Engineer: How does a small helical binder grip a surface where oily side chains sit among charged ones, and much of the chain runs through loops? It has to displace water without leaving polar groups unpaired.

The target is an ACT domain-containing protein from unclassified Hyphomicrobiales, possibly a single domain of it: MAELVVKIDNDDAPSGVHSPVAAFKVAEDYGLTLEAIHPESADPNLARWFHVSTSDTQKLQMIADVLRNVPGVSAAYIKPSAELP

The starting design is a 68-residue minibinder: MSEETVEELFRHLEYELDKLRRRGGSERKVRRIRRRALRLLEGAENEDEAWYIIFLAWDEVEREIAEQ

Modelled complex:
Amino acid sequence: MAELVVKIDNDDAPSGVHSPVAAFKVAEDYGLTLEAIHPESADPNLARWFHVSTSDTQKLQMIADVLRNVPGVSAAYIKPSAELP
Amino acid sequence: MSEETVEELFRHLEYELDKLRRRGGSERKVRRIRRRALRLLEGAENEDEAWYIIFLAWDEVEREIAEQ
Repeated sequence: MAELVVKIDNDDAPSGVHSPVAAFKVAEDYGLTLEAIHPESADPNLARWFHVSTSDTQKLQMIADVLRNVPGVSAAYIKPSAELP
Repeated sequence: MSEETVEELFRHLEYELDKLRRRGGSERKVRRIRRRALRLLEGAENEDEAWYIIFLAWDEVEREIAEQ
């Protein structure tokens, strides 16, 4: 099981006003539904972060790379297991 | 790597540490995780390293919360 974390920048960025929708659509094309990491928070910085967990990890790096190129997405990373030494 | 990125990453970790504290987590453990993450972030040379450092700390906090 792996977790993809996506940071979607602002809603009033220079040209990327519709970025959250584009990132969600790209993820849905791969069968992934991005969810807010902090859905209960009104903090604008916390609200910019989304995630999804999946057992289908083979495509996940490719999906992260695709998302990094979506307008408005400033980061897309796979969260590693914390069982490392 | 921009200070804004580091600040945002650390804010997420602070939020998770606060959840651990509210769930009865040890203050010693909270401070240890926080301090280790800060030390490692000082040495990070790029955004990828900063994300990795924070992700490891996040995962540790999530495990501690689950053990409460």

Analyst: Every structure and binding effect here comes from computation rather than measurement. The starting design has no reliably predicted binding position. It serves as the working design until a candidate improves on it.

Engineer: What happens with E8->A in the binder's first helix, plus D59->F and E60->K in its third?

Analyst: The calculation disfavors them. Three acidic side chains disappear, but neither version settles convincingly on the target, so contacts cannot explain the result.

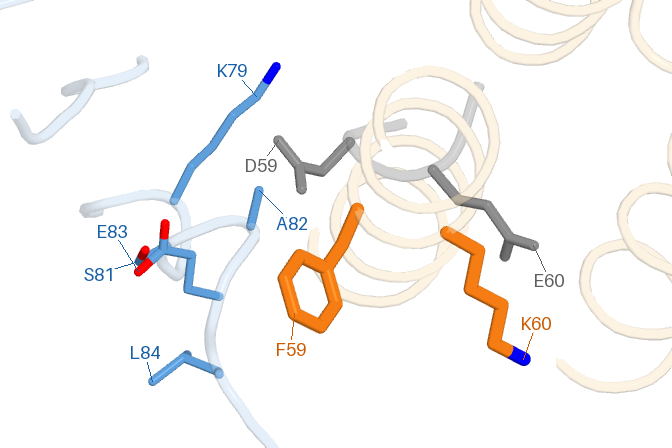
Binder edits D59->F and E60->K near target K79, A82 and L84, with old side chains gray, new ones orange and target residues blue. Each close-up shows one of several predicted models, with close polar atoms joined by dashes; the text follows the consensus of the predictions, so the two can differ.

Engineer: And H12->L, K29->R and Y52->D, one in each helix?

Analyst: This candidate is predicted to bind more weakly. It gives up two rings and exchanges one positive side chain for another, and its placement remains uncertain.

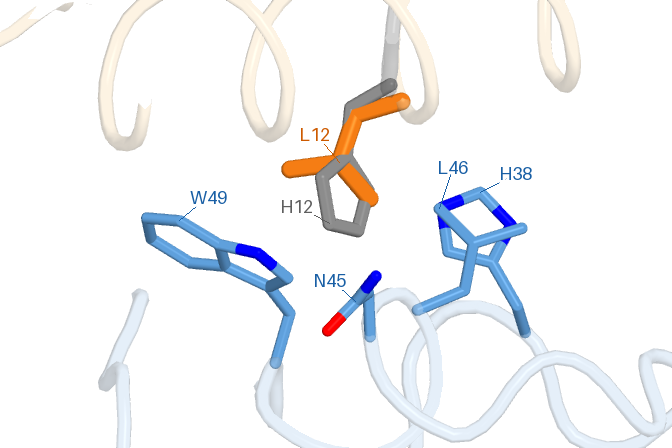
Binder edit H12->L with target H38, N45, L46 and W49.

Engineer: How about L9->R in the first helix, with W51->Y and R63->Y in the third?

Analyst: The modelled interaction gets weaker. Replacing leucine with a charged residue could disturb helix packing, but there is no dependable geometry to check that against.

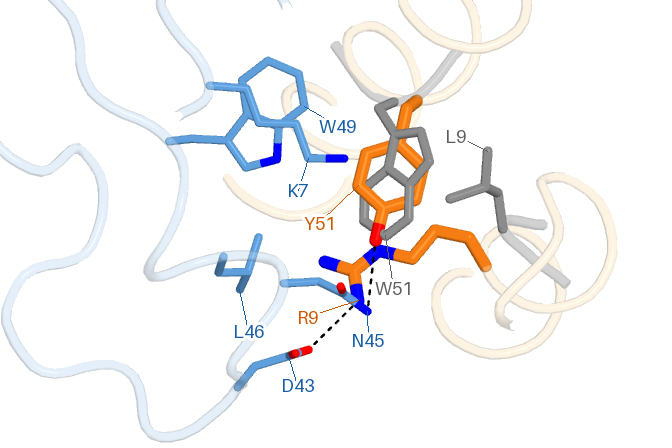
Binder edits W51->Y and L9->R near target K7, L46 and W49, with the old binder laid onto the new pose.

Engineer: What of E47->D and F55->W, both in the third helix?

Analyst: They are disfavored, so the starting design stays. One shortens an acid and the other enlarges an aromatic side chain, and no trustworthy interface emerges.

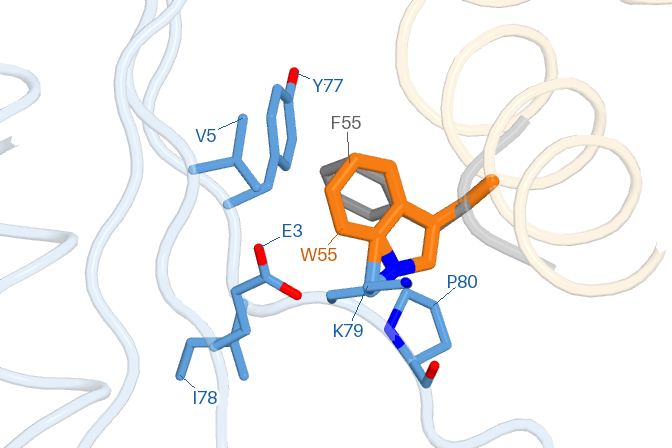
Binder edit F55->W with target V5, Y77, K79 and P80.

Engineer: What about E16->W in the first helix and L56->A in the third?

Analyst: The calculation favors this candidate, which becomes the working design. The binder now has a credible position, with W16 lying against target loop residues I37 and H38. Its broad ring may provide an anchor. Binder A56 makes no consistent contact, though removing leucine could make room, so either edit may be responsible.

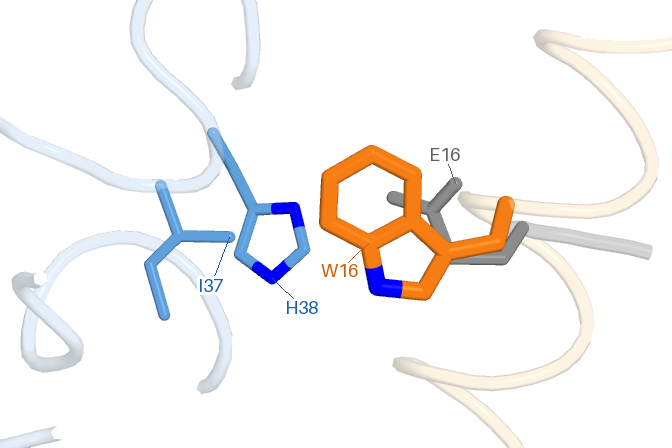
Binder edit E16->W with target I37 and H38.

Engineer: From there, what do E8->R and Y15->D do in the first helix?

Analyst: They are predicted to destabilize the complex greatly, and the binding position becomes uncertain. In the working design, E8 forms a salt bridge with target K7 and a hydrogen bond to target W49, while Y15 rests on target H38 and L46. Arginine probably repels that lysine, and aspartate cannot cover the surface a tyrosine does.

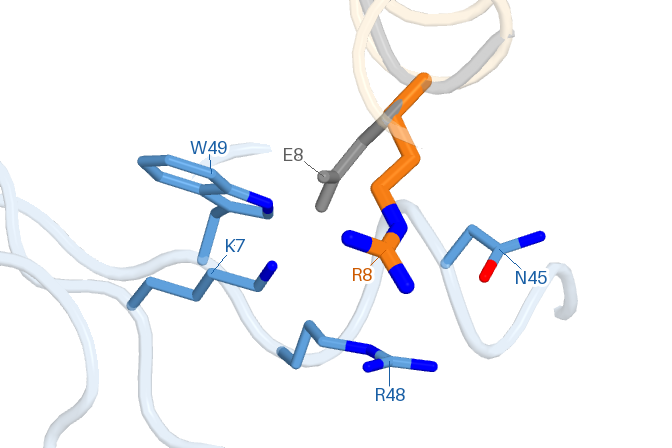
Binder edit E8->R near target K7, R48 and W49, with the candidate laid onto the earlier design's pose.

Engineer: And E8->D, R11->F and R22->K, along the same helix?

Analyst: Predicted binding is much weaker, again without a reliable placement. Binder R11 pairs with target D43 and touches target N45 and L46, and phenylalanine cannot make that salt bridge. This is the likeliest cause, since the other edits preserve charge and binder R22 has no regular partner on the target.

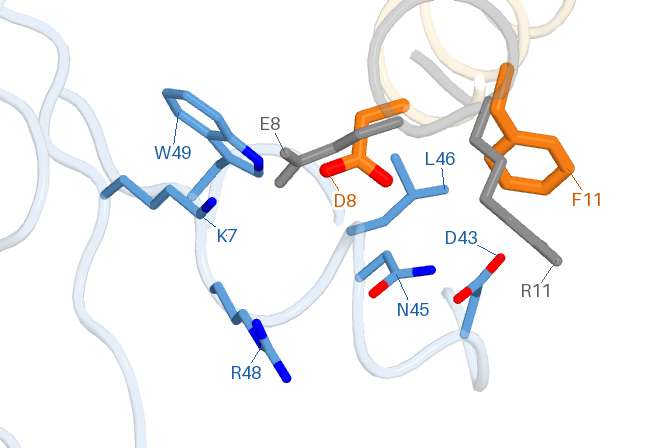
Binder edits E8->D and R11->F with target K7, D43, N45 and L46.

Engineer: How does H12->F in the first helix fare with W51->Y and D59->S in the third?

Analyst: The modelled interaction gets much stronger, and all three enter the working design. Binder F12 gives up histidine's hydrogen bonds to target H38 and W49 but packs against both and reaches target I37, suggesting this patch suits a nonpolar ring. Binder Y51 keeps target W49 and Y77 and adds A75. Binder S59 trades a salt bridge with target K79 for a hydrogen bond to the target backbone at P80. The credit cannot be divided among them.

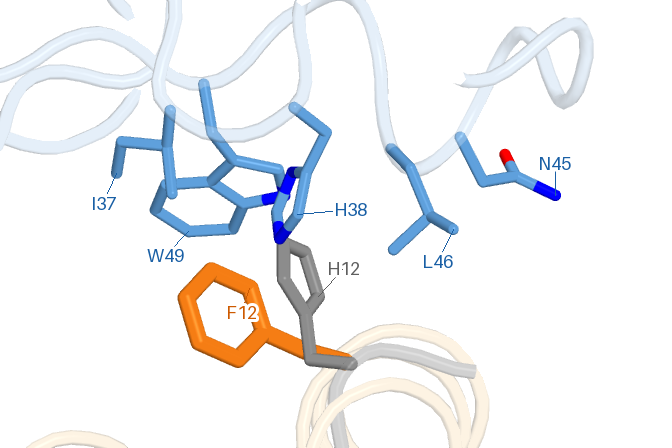
Binder edit H12->F with target I37, H38, L46 and W49.

Engineer: What if Y51->W and A56->L restore two starting residues?

Analyst: That is predicted to destabilize the complex. Tryptophan loses the contact with target A75, while leucine touches target P80 in addition to the L84 that alanine reaches. The larger side chains may fit less comfortably, even where they add contact.

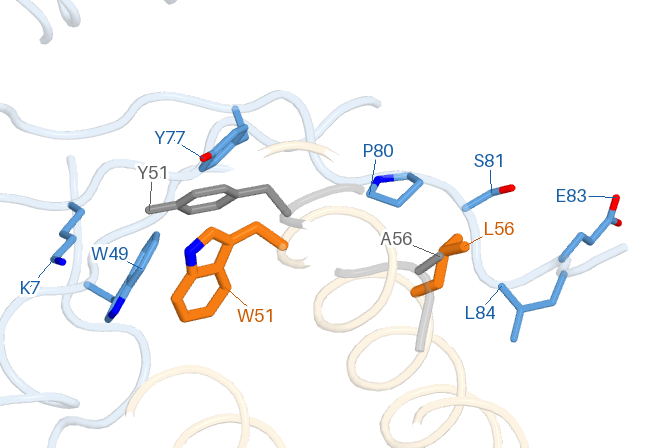
Binder edits Y51->W and A56->L with target W49, Y77, P80 and L84.

Engineer: And Y51->F with F55->Y, moving a hydroxyl along the third helix?

Analyst: The calculation strongly disfavors the swap. The contacts do not show why, as both rings keep their partners. Binder position 55 sits among target V5, W49, Y77 and P80, so one possibility is the cost of burying a hydroxyl without a hydrogen bond.

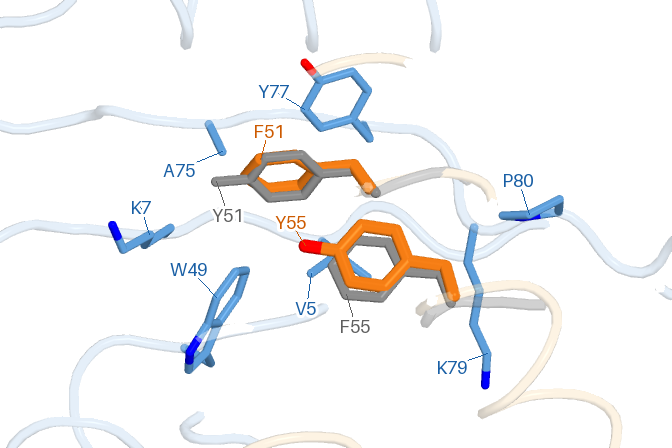
Binder edits F55->Y and Y51->F with target V5, W49, A75, Y77 and P80.

Engineer: What do I53->P and A56->L do in that helix?

Analyst: The candidate is predicted to bind more weakly. Proline loses isoleucine's glancing contact with target L84 and may distort the helix. Leucine only grazes target P80, S81 and A82, whereas alanine rests against target L84.

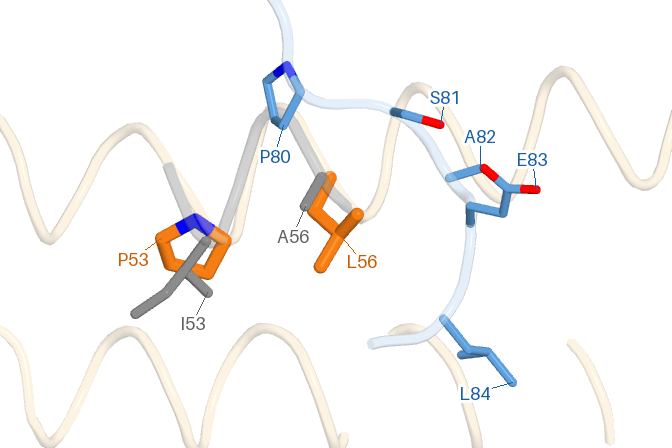
Binder edits A56->L and I53->P with target P80, S81, A82 and L84.

Engineer: How about L40->R in the second helix and E60->Y in the third?

Analyst: The pair is predicted to stabilize the complex and is carried forward. Where glutamate only brushes target L84, binder Y60 lies along target A82, E83 and L84. Binder R40 keeps target P85 but loses L84. Binder Y52 also gains a hydrogen bond to target E83, and binder A56 bonds to the same residue backbone to backbone. The target's C-terminal tail appears better seated.

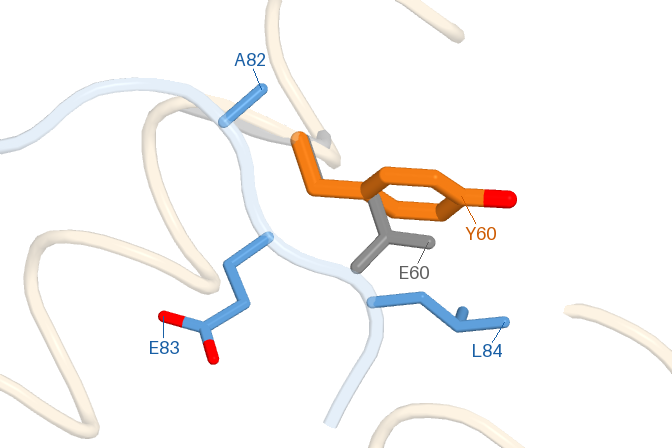
Binder edit E60->Y with target A82, E83 and L84.

Engineer: What follows from Y51->E and A56->H?

Analyst: A much weaker modelled interaction. Glutamate hydrogen-bonds to target Y77 but abandons target W49 and A75. Histidine bonds to the target backbone at A82 and L84, while the bonds from binder positions 52 and 56 to target E83 vanish. The new hydrogen bonds apparently cannot repay lost ring packing and a rearranged tail.

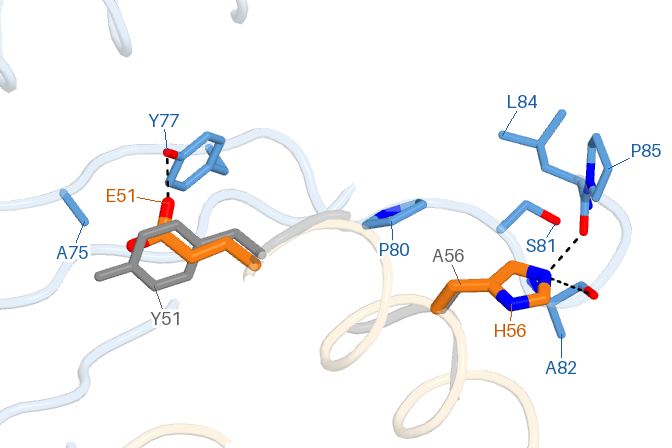
Binder edits A56->H and Y51->E with target A75, Y77, A82 and L84.

Engineer: And F12->Y together with Y52->W?

Analyst: The calculation disfavors them by a wide margin. Binder Y12 hydrogen-bonds to target W49 but shifts from target I37 and H38 toward N45 and L46, and binder W16 loses its bond to target H38. Binder W52 keeps target P80 but loses E83. Either disruption could matter, even though both residues stay aromatic.

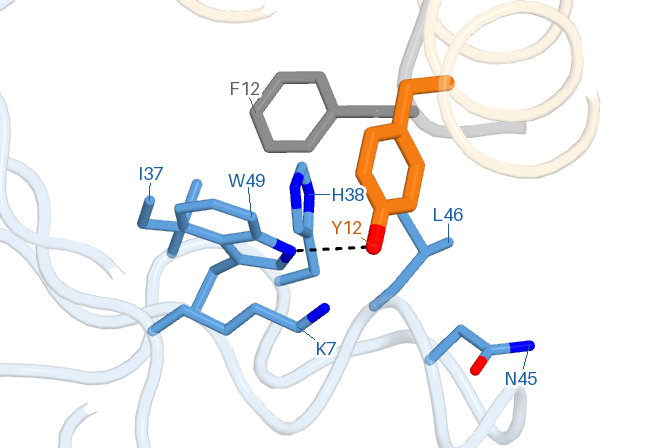
Binder edit F12->Y with target I37, H38, N45, L46 and W49.

Engineer: What about D48->P and Y51->F in the third helix?

Analyst: Predicted binding is essentially unchanged, so the working design stays. Proline loses aspartate's hydrogen bond to target Y77, while binder F51 still covers target W49, A75 and Y77. The hydroxyl at binder position 51 thus looks dispensable, which points toward F55->Y as the trouble in the earlier swap.

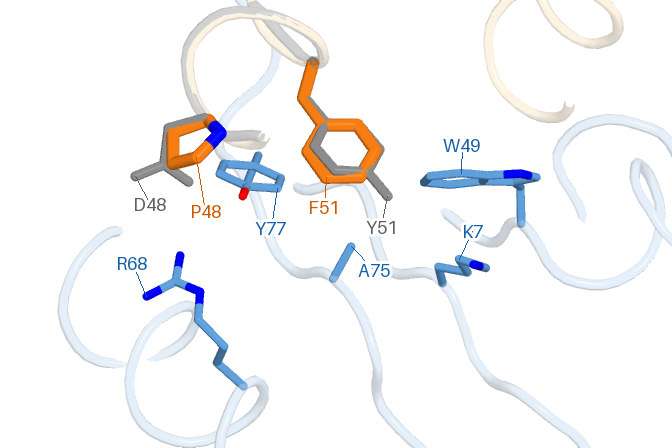
Binder edits Y51->F and D48->P with target W49, A75 and Y77.

Engineer: How do Y51->Q and F55->H compare?

Analyst: They are predicted to destabilize the complex severely. Glutamine retains only target Y77. Histidine gains a hydrogen bond to that tyrosine but loses target V5, and binder D48 loses its own bond to target Y77. Polar replacements seem poorly suited to this largely hydrophobic face of the target's strands.

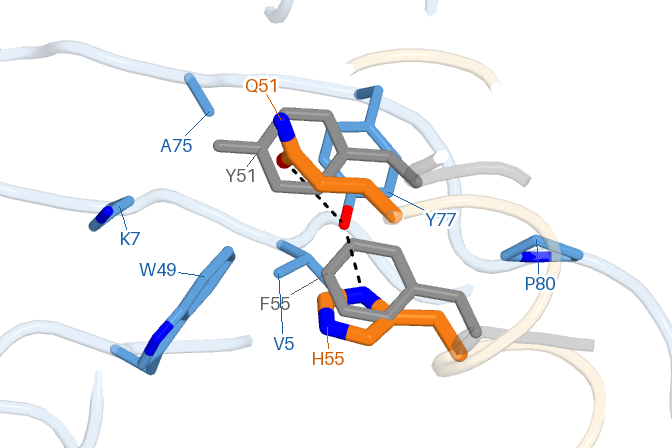
Binder edits F55->H and Y51->Q with target V5, W49, A75 and Y77.

Engineer: And R40->H in the second helix with R63->K in the third?

Analyst: The modelled interaction stays about level, and neither edit is kept. Histidine touches target P85 as arginine does, and binder position 63 only skims target A82 either way. Neither position appears to need arginine specifically.

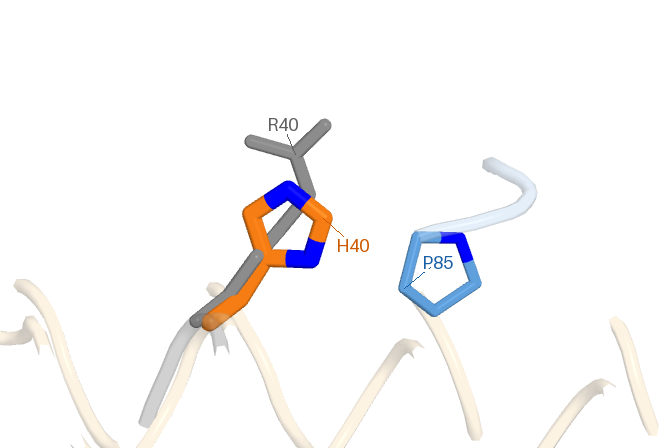
Binder edit R40->H with target P85.

Engineer: What happens with E8->D in the first helix and R32->E in the second?

Analyst: This candidate is predicted to bind more tightly and becomes the working design. The shorter D8 keeps the salt bridge to target K7 but no longer packs against target K7 or W49. Binder position 32 has no persistent target contact before or after, so the contacts leave the gain unexplained. Aspartate's acceptability here does add to the suspicion on R11->F earlier.

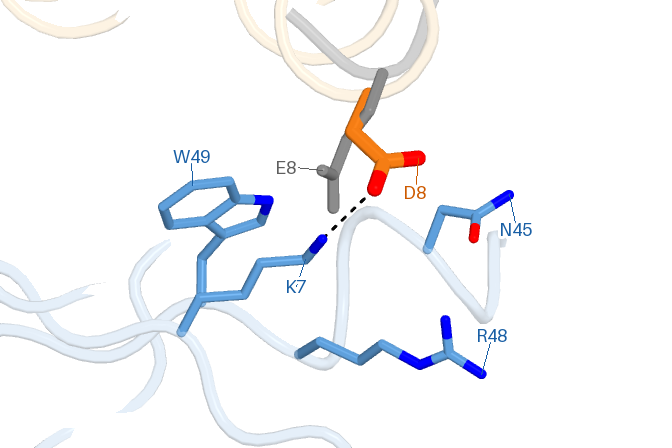
Binder edit E8->D with target K7, N45, R48 and W49.

Engineer: What about Y15->A, R36->M and A56->L, across the three helices?

Analyst: They are heavily disfavored by the calculation. Binder A15 keeps target L46 but loses tyrosine's contact with target H38 and its hydrogen bond to target E40. Methionine drops arginine's bond to the target backbone at P85, and leucine loses the backbone bond with target E83. The hold on both loop and tail seems to loosen, with no single edit isolated.

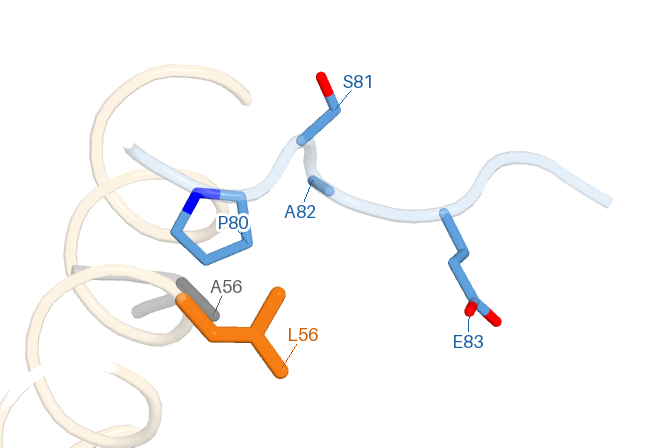
Binder edit A56->L with target P80, S81, A82 and E83.

Engineer: Which design comes out best overall?

Analyst: The one carrying E8->D, H12->F, E16->W, R32->E, L40->R, W51->Y, L56->A, D59->S and E60->Y. It is predicted to bind far more tightly than the start, with a confidently modelled interface.

Its sequence is: MSEETVEDLFRFLEYWLDKLRRRGGSERKVREIRRRALRRLEGAENEDEAYYIIFAAWSYVEREIAEQ

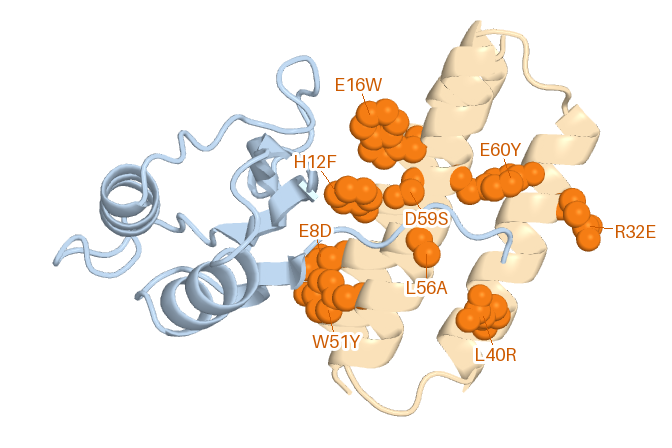
The whole final complex, with the target pale blue, the binder pale orange and side chains that differ from the start as orange spheres.

Engineer: So what does this target want from a binder?

Analyst: The predictions favor an aromatic center with polar contacts around it, though most edits come in groups and individual roles are inferred. Binder F12 and W16 cover target I37 and H38, with binder Y15 alongside. Binder F55 and a tyrosine or phenylalanine at 51 cover the strands around target W49 and Y77, and binder W58 meets target V5 and I37. Around them, binder D8, R11 and E62 pair with target K7, D43 and K79 respectively.

Along the target's tail, the calculation favors small residues at binder positions 56 and 59, tyrosines at 52 and 60, and arginine at 36, combining packing with hydrogen bonds to the target backbone. It disfavors candidates that put polar rings at binder positions 12 or 55, remove the ring at 15 or 51, add bulk at 56, or break the charge pairs at 8 and 11. On this target, a new hydrogen bond is not predicted to make up for lost packing at the center.